Q: What surface of the target does the binder cover?

A: A patch of arsenate reductase from bacteria, formed mainly by two short helical stretches and their neighboring loops, with exposed nonpolar side chains among charged ones.

Q: The target sequence is MAKLDWMYHRKNCQTCQKTDGYLERKGISVNTIVDCKKEPMTFPEAKSLLKGVKKLYATKGTKVVEVDMASKPADPELISLMIGPSGKLRAPTIKNGDVLVIGFNEDMYGKALAGKK

The starting binder, 93 residues long, is SRELWREFERLLKAHIELMDDVMPKYQAFKRRVTDEGAREILSMLEELKGMAARLLQLARAARMGQDHISLVRTLQQQVALYRRRVIEMARNH

Folding the sequences together gives this model.
């Protein structure tokens, strides 16, 4: 059974429910789940999630943006990808190994979460 | 124009850097709520609010796209969130 490291999650969020369904169908569990209602995060607070991350995947509208962190993206780009209209970290957000995944898209998840398997 | 874009980028960097300077003060304030700590942080947040308002003016003057407008709006919401948090904590201590 595959196990992801960390997820930022909001109950009663339609996008998070899509993530929940995907993980259930694939038999994937998560070691640590943070409730966004209890721990709302702004960009300064969320910057620590970037530590050790080599690849960032984020939904942007109907598209998926892939960022190689070796390119050293500037904070404005990261804010635009990670932070929602409320000024808080988007949910769902998954950190697993050296990958950070923001939002939900089935193809994105297949690419970002499949790992080496 | 190129000058408006340069000014926008410079001010955006400054906004983000000032917000980063707020963070250690905010963390200390959460551990020990004081009226003096609240005043200091609220003063910095007022400066950030002014900078964000100027950023929006620059983005519109330079006819920047929705991505830039949305970014500035996100910064405004972030500042407002901290302001509400600080005021609420100061009121309740």
């Amino acid at each position: 059974m595959a196990k992801l490291d960390w997820m930022y999650h909001r109950k009663n969020c339609q996008t998070c429910q899509k993530t929940d369904g995907y993980l259930e169908r694939k038999g994937i569990s998560v070691n640590t789940i943070v409730d966004c209602k209890k721990e709302p995060m702004t960009f300064p607070e969320a910057k620590s999630l970037l530590k050790g991350v080599k690849k960032l995947y984020a939904t942007k509208g109907t598209k998926v943006v892939e960022v190689d962190m070796a390119s050293k993206p500037a904070d404005p780009e990261l804010i635009s990808l990670m932070i929602g209209p409320s000024g808080k970290l988007r949910a769902p957000t998954i950190k697993n190994g050296d990958v950070l995944v923001i939002g939900f898209n089935e193809d994105m998840y297949g690419k970002a979460l499949a790992g080496k398997k | 124009s190129r000058e408006l874009w340069r000014e926008f980028e410079r001010l955006l960097k400054a906004h983000i850097e000032l917000m980063d300077d707020v963070m250690p003060k905010y963390q200390a304030f959460k551990r020990r709520v004081t009226d003096e700590g609240a005043r200091e942080i609220l003063s910095m947040l007022e400066e950030l609010k002014g900078m964000a308002a100027r950023l929006l003016q620059l983005a519109r003057a330079a006819r920047m796209g929705q991505d830039h407008i949305s970014l500035v709006r996100t910064l405004q919401q972030q500042v407002a969130l901290y302001r509400r948090r600080v005021i609420e904590m100061a009121r309740n201590h």

How do they meet?

A: Binder helices 1 and 3 lie across the target's P44, P76, I79 and I83, with salt bridges to its E45, K47 and K60. All structures and outcomes here are computed, with no lab measurement behind them. Each mutant is compared with the parent sequence, the best design so far.

Q: Binder E47, in helix 2, has no steady target contact, while T74, in helix 3, rests on target I83. Is the E47->I, T74->Y mutant predicted to bind more tightly or more loosely?

A: Much more loosely. No reliable pose emerges, so contacts cannot explain the loss, and neither change can be singled out.

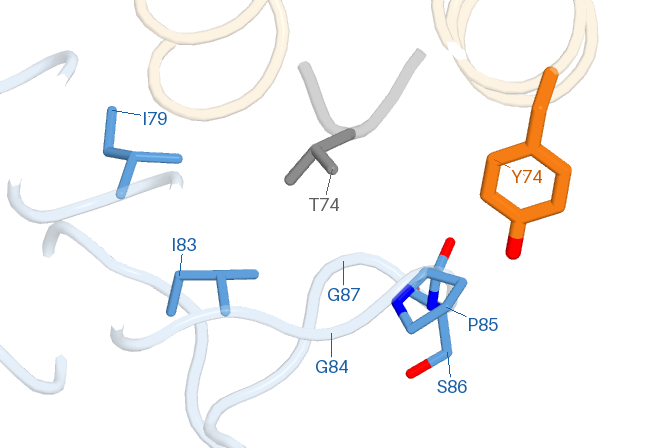
T74->Y overlaid on the parent's pose near target I79, I83 and G84, with the old side chain gray, the new one orange and target residues blue. Here and below, any dashes link polar atoms that lie close in one sampled model; only those that persist from model to model count as bonds in the text.

Q: Binder Q78, in helix 3, lies against target T42 and hydrogen-bonds to the F43 backbone. Is Q78->N likely to gain or lose affinity?

A: Likely to lose a great deal. The pose shifts, N78 bonds to the backbone of target P85 instead, and binder I16 and R85 let go of target P76 and P40. The shorter amide probably cannot reach its old partner.

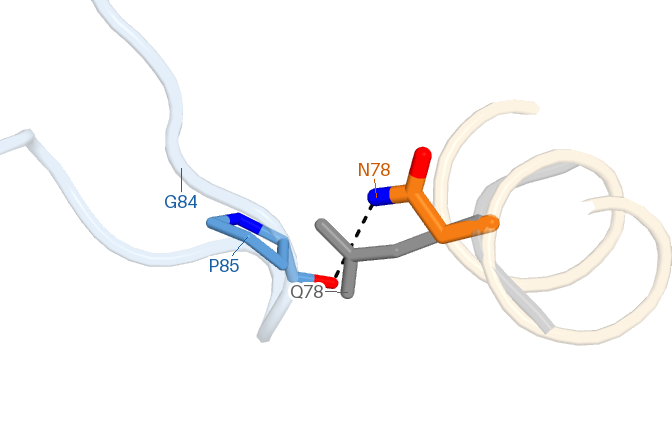
Q78->N near target G84 and P85, with the old binder overlaid on the new pose.

Q: Binder L71, in helix 3, sits on target P76 and I79. Does L71->M make a weaker binder?

A: Yes, a far weaker one by prediction, with no dependable pose. Flexible methionine may fit this nonpolar spot less snugly than branched leucine.

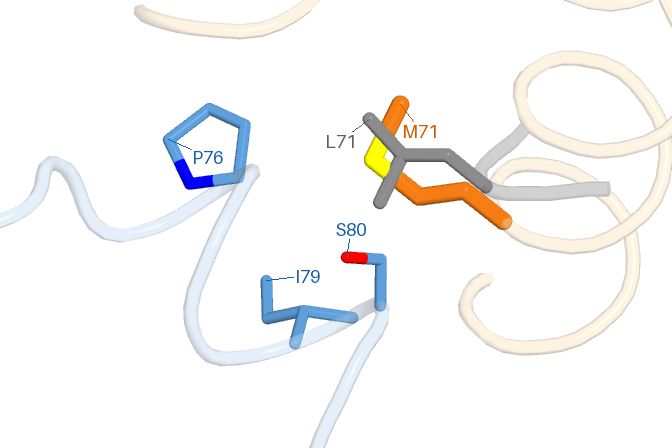
L71->M beside target P76, I79 and S80.

Q: Binder Y82, in helix 3, touches and hydrogen-bonds to target T42. Does Y82->H weaken the interaction?

A: No, the predicted interaction tightens greatly, and this becomes the parent sequence. H82 keeps both kinds of contact, so they do not explain the gain. Its smaller ring may make the bond with less crowding.

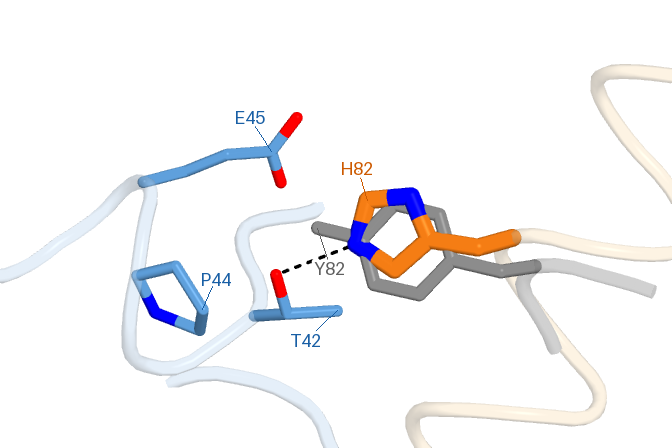
Y82->H beside target T42, P44 and E45.

Q: Binder P24, in helix 1, has no lasting target contact, and T74 touches target I83. How would you classify predicted binding with P24->D and T74->Y?

A: About unchanged, so the parent stays. D24 also stays clear of the target. In a different pose, Y74 lies on target I79, I83 and G84 and bonds to the backbone of the latter two. Those additions may only offset the cost of rearranging.

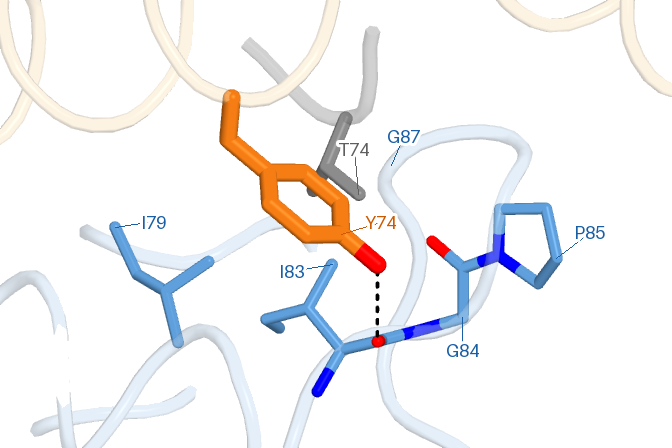
T74->Y beside target I79, I83, G84 and P85.

Q: Binder I16, in helix 1, covers target D75, P76 and I79, and D67, in helix 3, pairs with target K60. Is I16->Y with D67->E tighter or looser?

A: Much looser, as modelled. Y16 keeps the same partners, but E67 loses the salt bridge. Despite some gains elsewhere, binder L12, T74 and Q77 lose contacts. Either the bulky ring or the longer acid could be responsible.

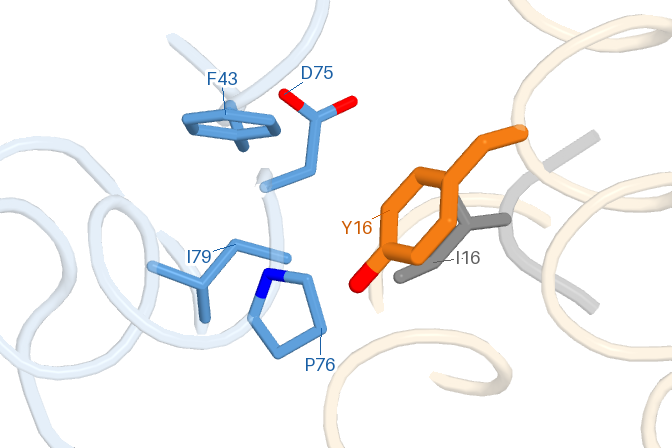
I16->Y beside target F43, D75, P76 and I79.

Q: Binder I16 still covers that patch, and L81, in helix 3, touches target T42 and K88. Are I16->L and L81->I together likely to gain or lose affinity?

A: Likely to gain, and both are carried forward. L16 touches only target P76, I81 adds target G87, and binder L71 gains contact with P76. Different branching at the same size may improve the fit, though neither change is isolated.

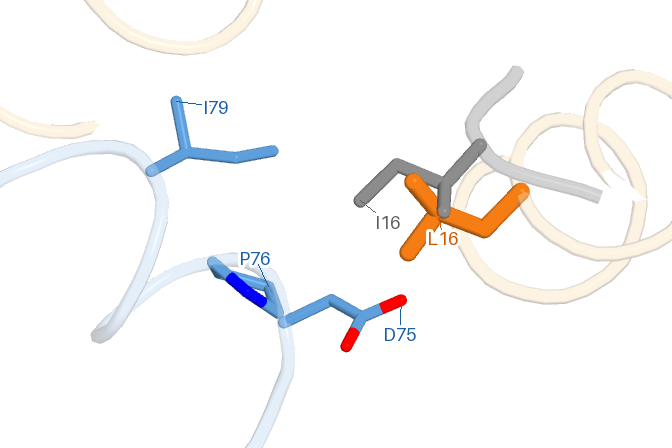
I16->L beside target D75, P76 and I79.

Q: In helix 1, binder D20 pairs with target K47 but sits near the like-charged D75, and binder M23 rests on target P44. Do D20->S and M23->F make a weaker binder?

A: Yes, far weaker in the prediction, which finds no convincing pose. Losing the salt bridge may outweigh any relief from repulsion, or phenylalanine may crowd the proline.

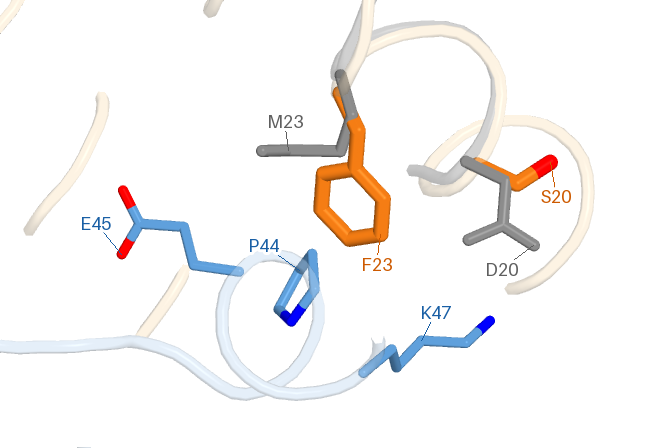
D20->S and M23->F overlaid on the parent's pose near target P44, E45 and K47.

Q: Binder H82 bonds to target T42 and touches T42 and E45. Binder R85, also in helix 3, pairs with E45 and bonds to the target's P40 backbone. Do H82->Y and R85->K weaken the interaction?

A: Yes, the computed interaction weakens sharply. Y82 bonds to T42 and E45, while K85 keeps the salt bridge but loses P40. Tyrosine has already fared worse than histidine here, and lysine probably cannot bridge two partners as arginine's broad tip does.

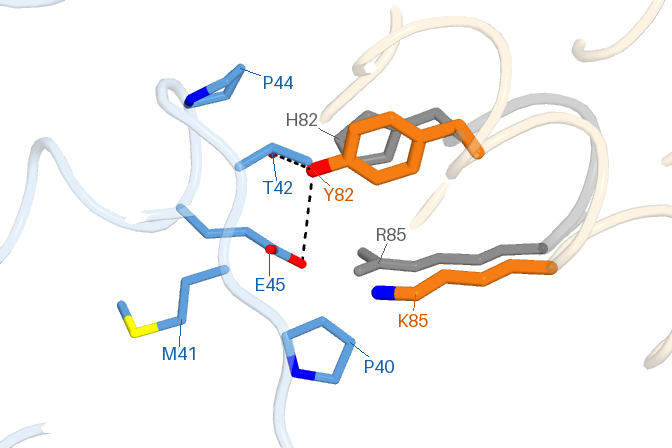
H82->Y and R85->K beside target P40, T42 and E45.

Q: Binder Q78 touches target T42 and now bonds to the F43 and G87 backbones, while R85 holds target P40 and E45. How would you classify Q78->M with R85->K?

A: Predicted binding is greatly decreased. The pose shifts, neither new residue holds a steady contact, and binder L16 and I81 leave target P76 and K88. Methionine cannot donate glutamine's hydrogen bonds, which may compound the loss of arginine.

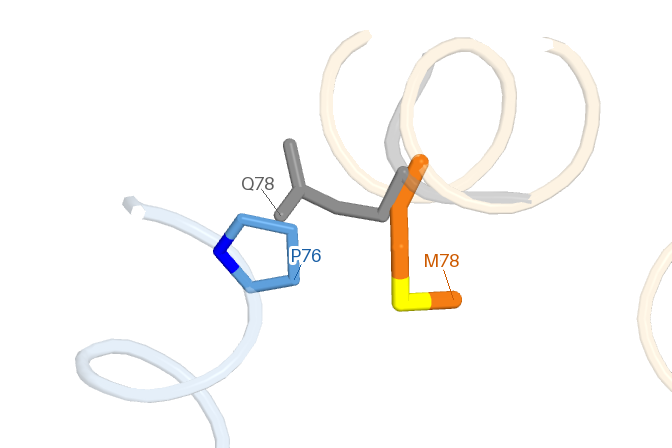
Q78->M near target P76, with the old binder overlaid on the new pose.

Q: With binder H82 bonded to target T42 and lying against E45, is H82->T tighter or looser?

A: Far looser, by prediction. T82 only grazes T42, and a new contact between binder M23 and target E45 does not compensate. Threonine seems too short, suggesting that histidine's intermediate reach suits this gap.

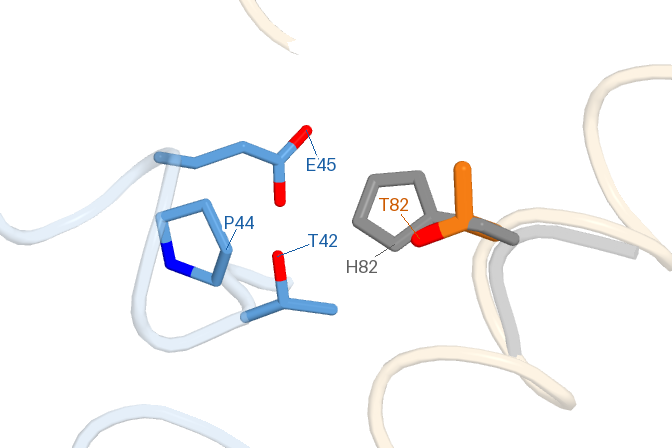
H82->T beside target T42, P44 and E45.

Q: Binder L16 sits on target P76, and binder M23 on target P44. Are L16->M and M23->V likely to gain or lose affinity?

A: Likely to lose heavily. M16 trades P76 for target D75 and I79, while V23 still touches P44. Leaving P76 may matter, as may valine's smaller size and poorer fit to a helix.

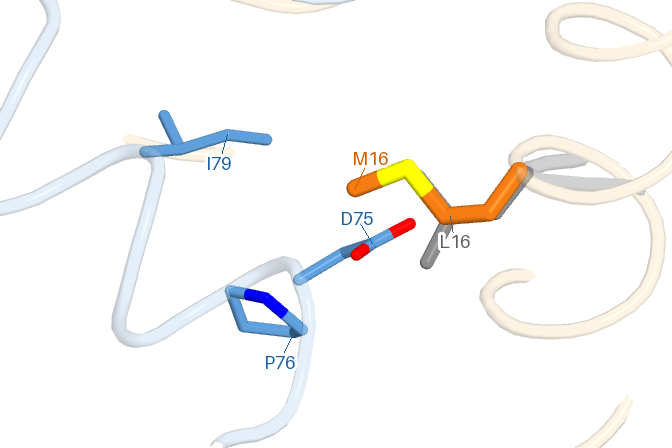
L16->M beside target D75, P76 and I79.

Q: Binder T74 touches target I79 and I83, and Q78 meets target T42 and the F43 and G87 backbones. Do T74->I and Q78->T make a weaker binder?

A: No, a stronger one is predicted, and both enter the parent sequence. I74 adds target G84, while T78 gives up the backbone bonds and nestles against target T42 and P44. Better nonpolar packing plausibly makes up for those bonds, though the credit cannot be divided.

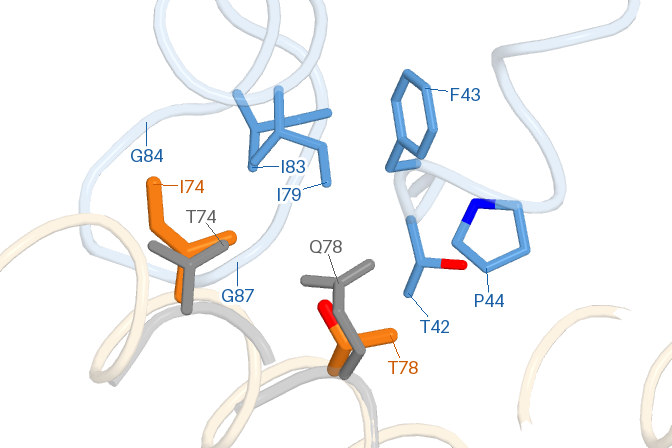
T74->I and Q78->T beside target T42, P44, I79, I83 and G84.

Q: Binder L71 lies on target P76 and I79, and L75, one turn along, just brushes I79. Do L71->F and L75->I weaken the interaction?

A: Yes, severely in the prediction. F71 keeps both partners, but I75 has none, binder I74 leaves I79, and binder D67 loses target K60. The larger ring may prop helix 3 away, although I75 could contribute.

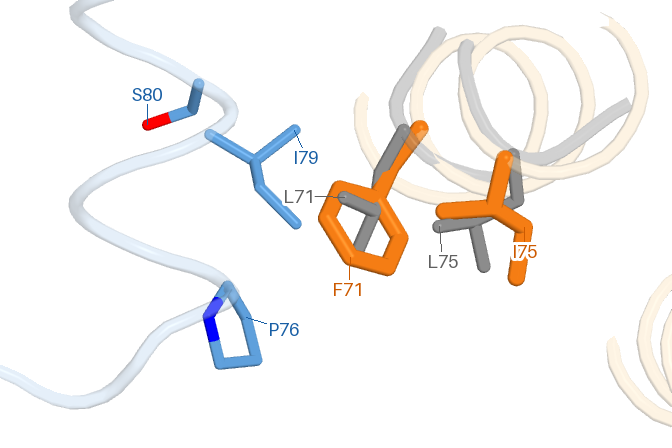
L71->F and L75->I beside target P76, I79 and S80.

Q: Binder I81 touches target T42, G87 and K88, and R85 holds target P40 and E45. How would you classify I81->P with R85->Y?

A: Expected binding is greatly decreased. The binder sits differently, and neither new residue keeps a steady contact. Proline probably distorts helix 3, and tyrosine lacks the charge to pair with E45.

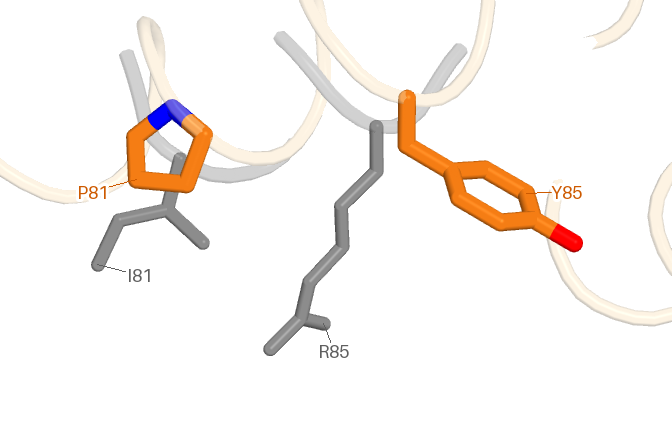
I81->P and R85->Y, with the old binder overlaid on the new pose and no target residue near enough to draw.

Q: Binder I74 rests on target I79, I83 and G84. Is I74->Y tighter or looser?

A: Much looser, as computed. Y74 adds target G87, but the pose shifts, binder L12 and L16 leave target P76, and binder D67 loses target K60. Tyrosine appears to fit only by moving the binder, which broke even alongside P24->D but is costly in this parent.

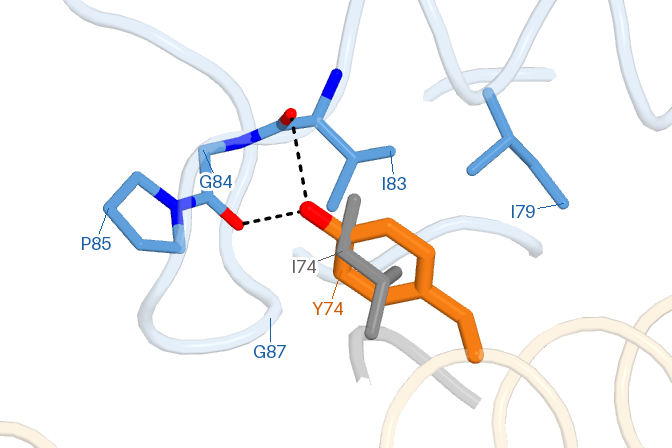
I74->Y beside target I79, I83, G84 and G87.

Q: Binder Y26, in helix 1, skims target E45, and L71 sits on target P76 and I79. Are Y26->F and L71->M likely to gain or lose affinity?

A: Likely to lose, so the parent stays. F26 still skims E45, while M71 only grazes its two partners. Methionine is the likelier cause, since it also fared poorly alone.

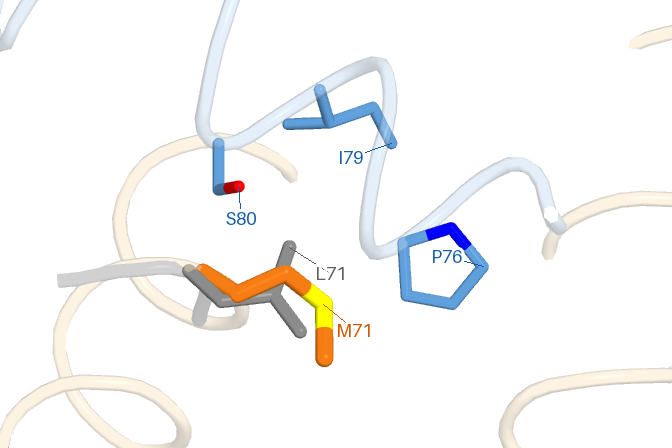
L71->M beside target P76, I79 and S80.

Q: Which design comes out best?

A: The one carrying I16->L, T74->I, Q78->T, L81->I and Y82->H, which has a confidently modelled interface and is predicted to bind far better than the start. Its sequence is SRELWREFERLLKAHLELMDDVMPKYQAFKRRVTDEGAREILSMLEELKGMAARLLQLARAARMGQDHISLVRILQQTVAIHRRRVIEMARNH

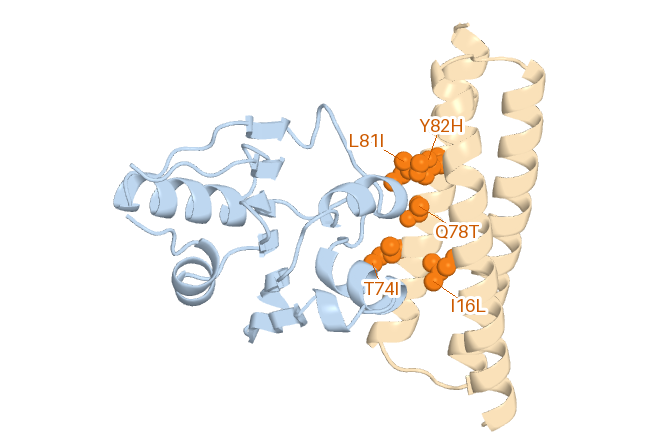
The final complex, with the target pale blue, the binder pale orange and side chains that differ from the start as orange spheres.

Q: What does this target want from a binder?

A: The predictions favor medium-sized, branched nonpolar side chains over the target's P76, I79 and I83, supplied by binder L12, L16, L71 and I74. Binder M19 and M23 cover target P44, while compact T78 and I81 lie against target T42. The clearest single preference is histidine at binder position 82, hydrogen-bonded to T42.

They also favor keeping binder D20 against target K47, D67 against target K60, and R85 against target E45 and P40, though these were only altered alongside other changes.

They disfavor methionine at binder position 71, asparagine at 78, and tyrosine or threonine at 82. Mutants with aromatic rings at 16, 23, 71 or 74, or proline at 81, never improve on their parent. Extra contacts at one position seem to be worth little when they pull the rest of the binder out of place.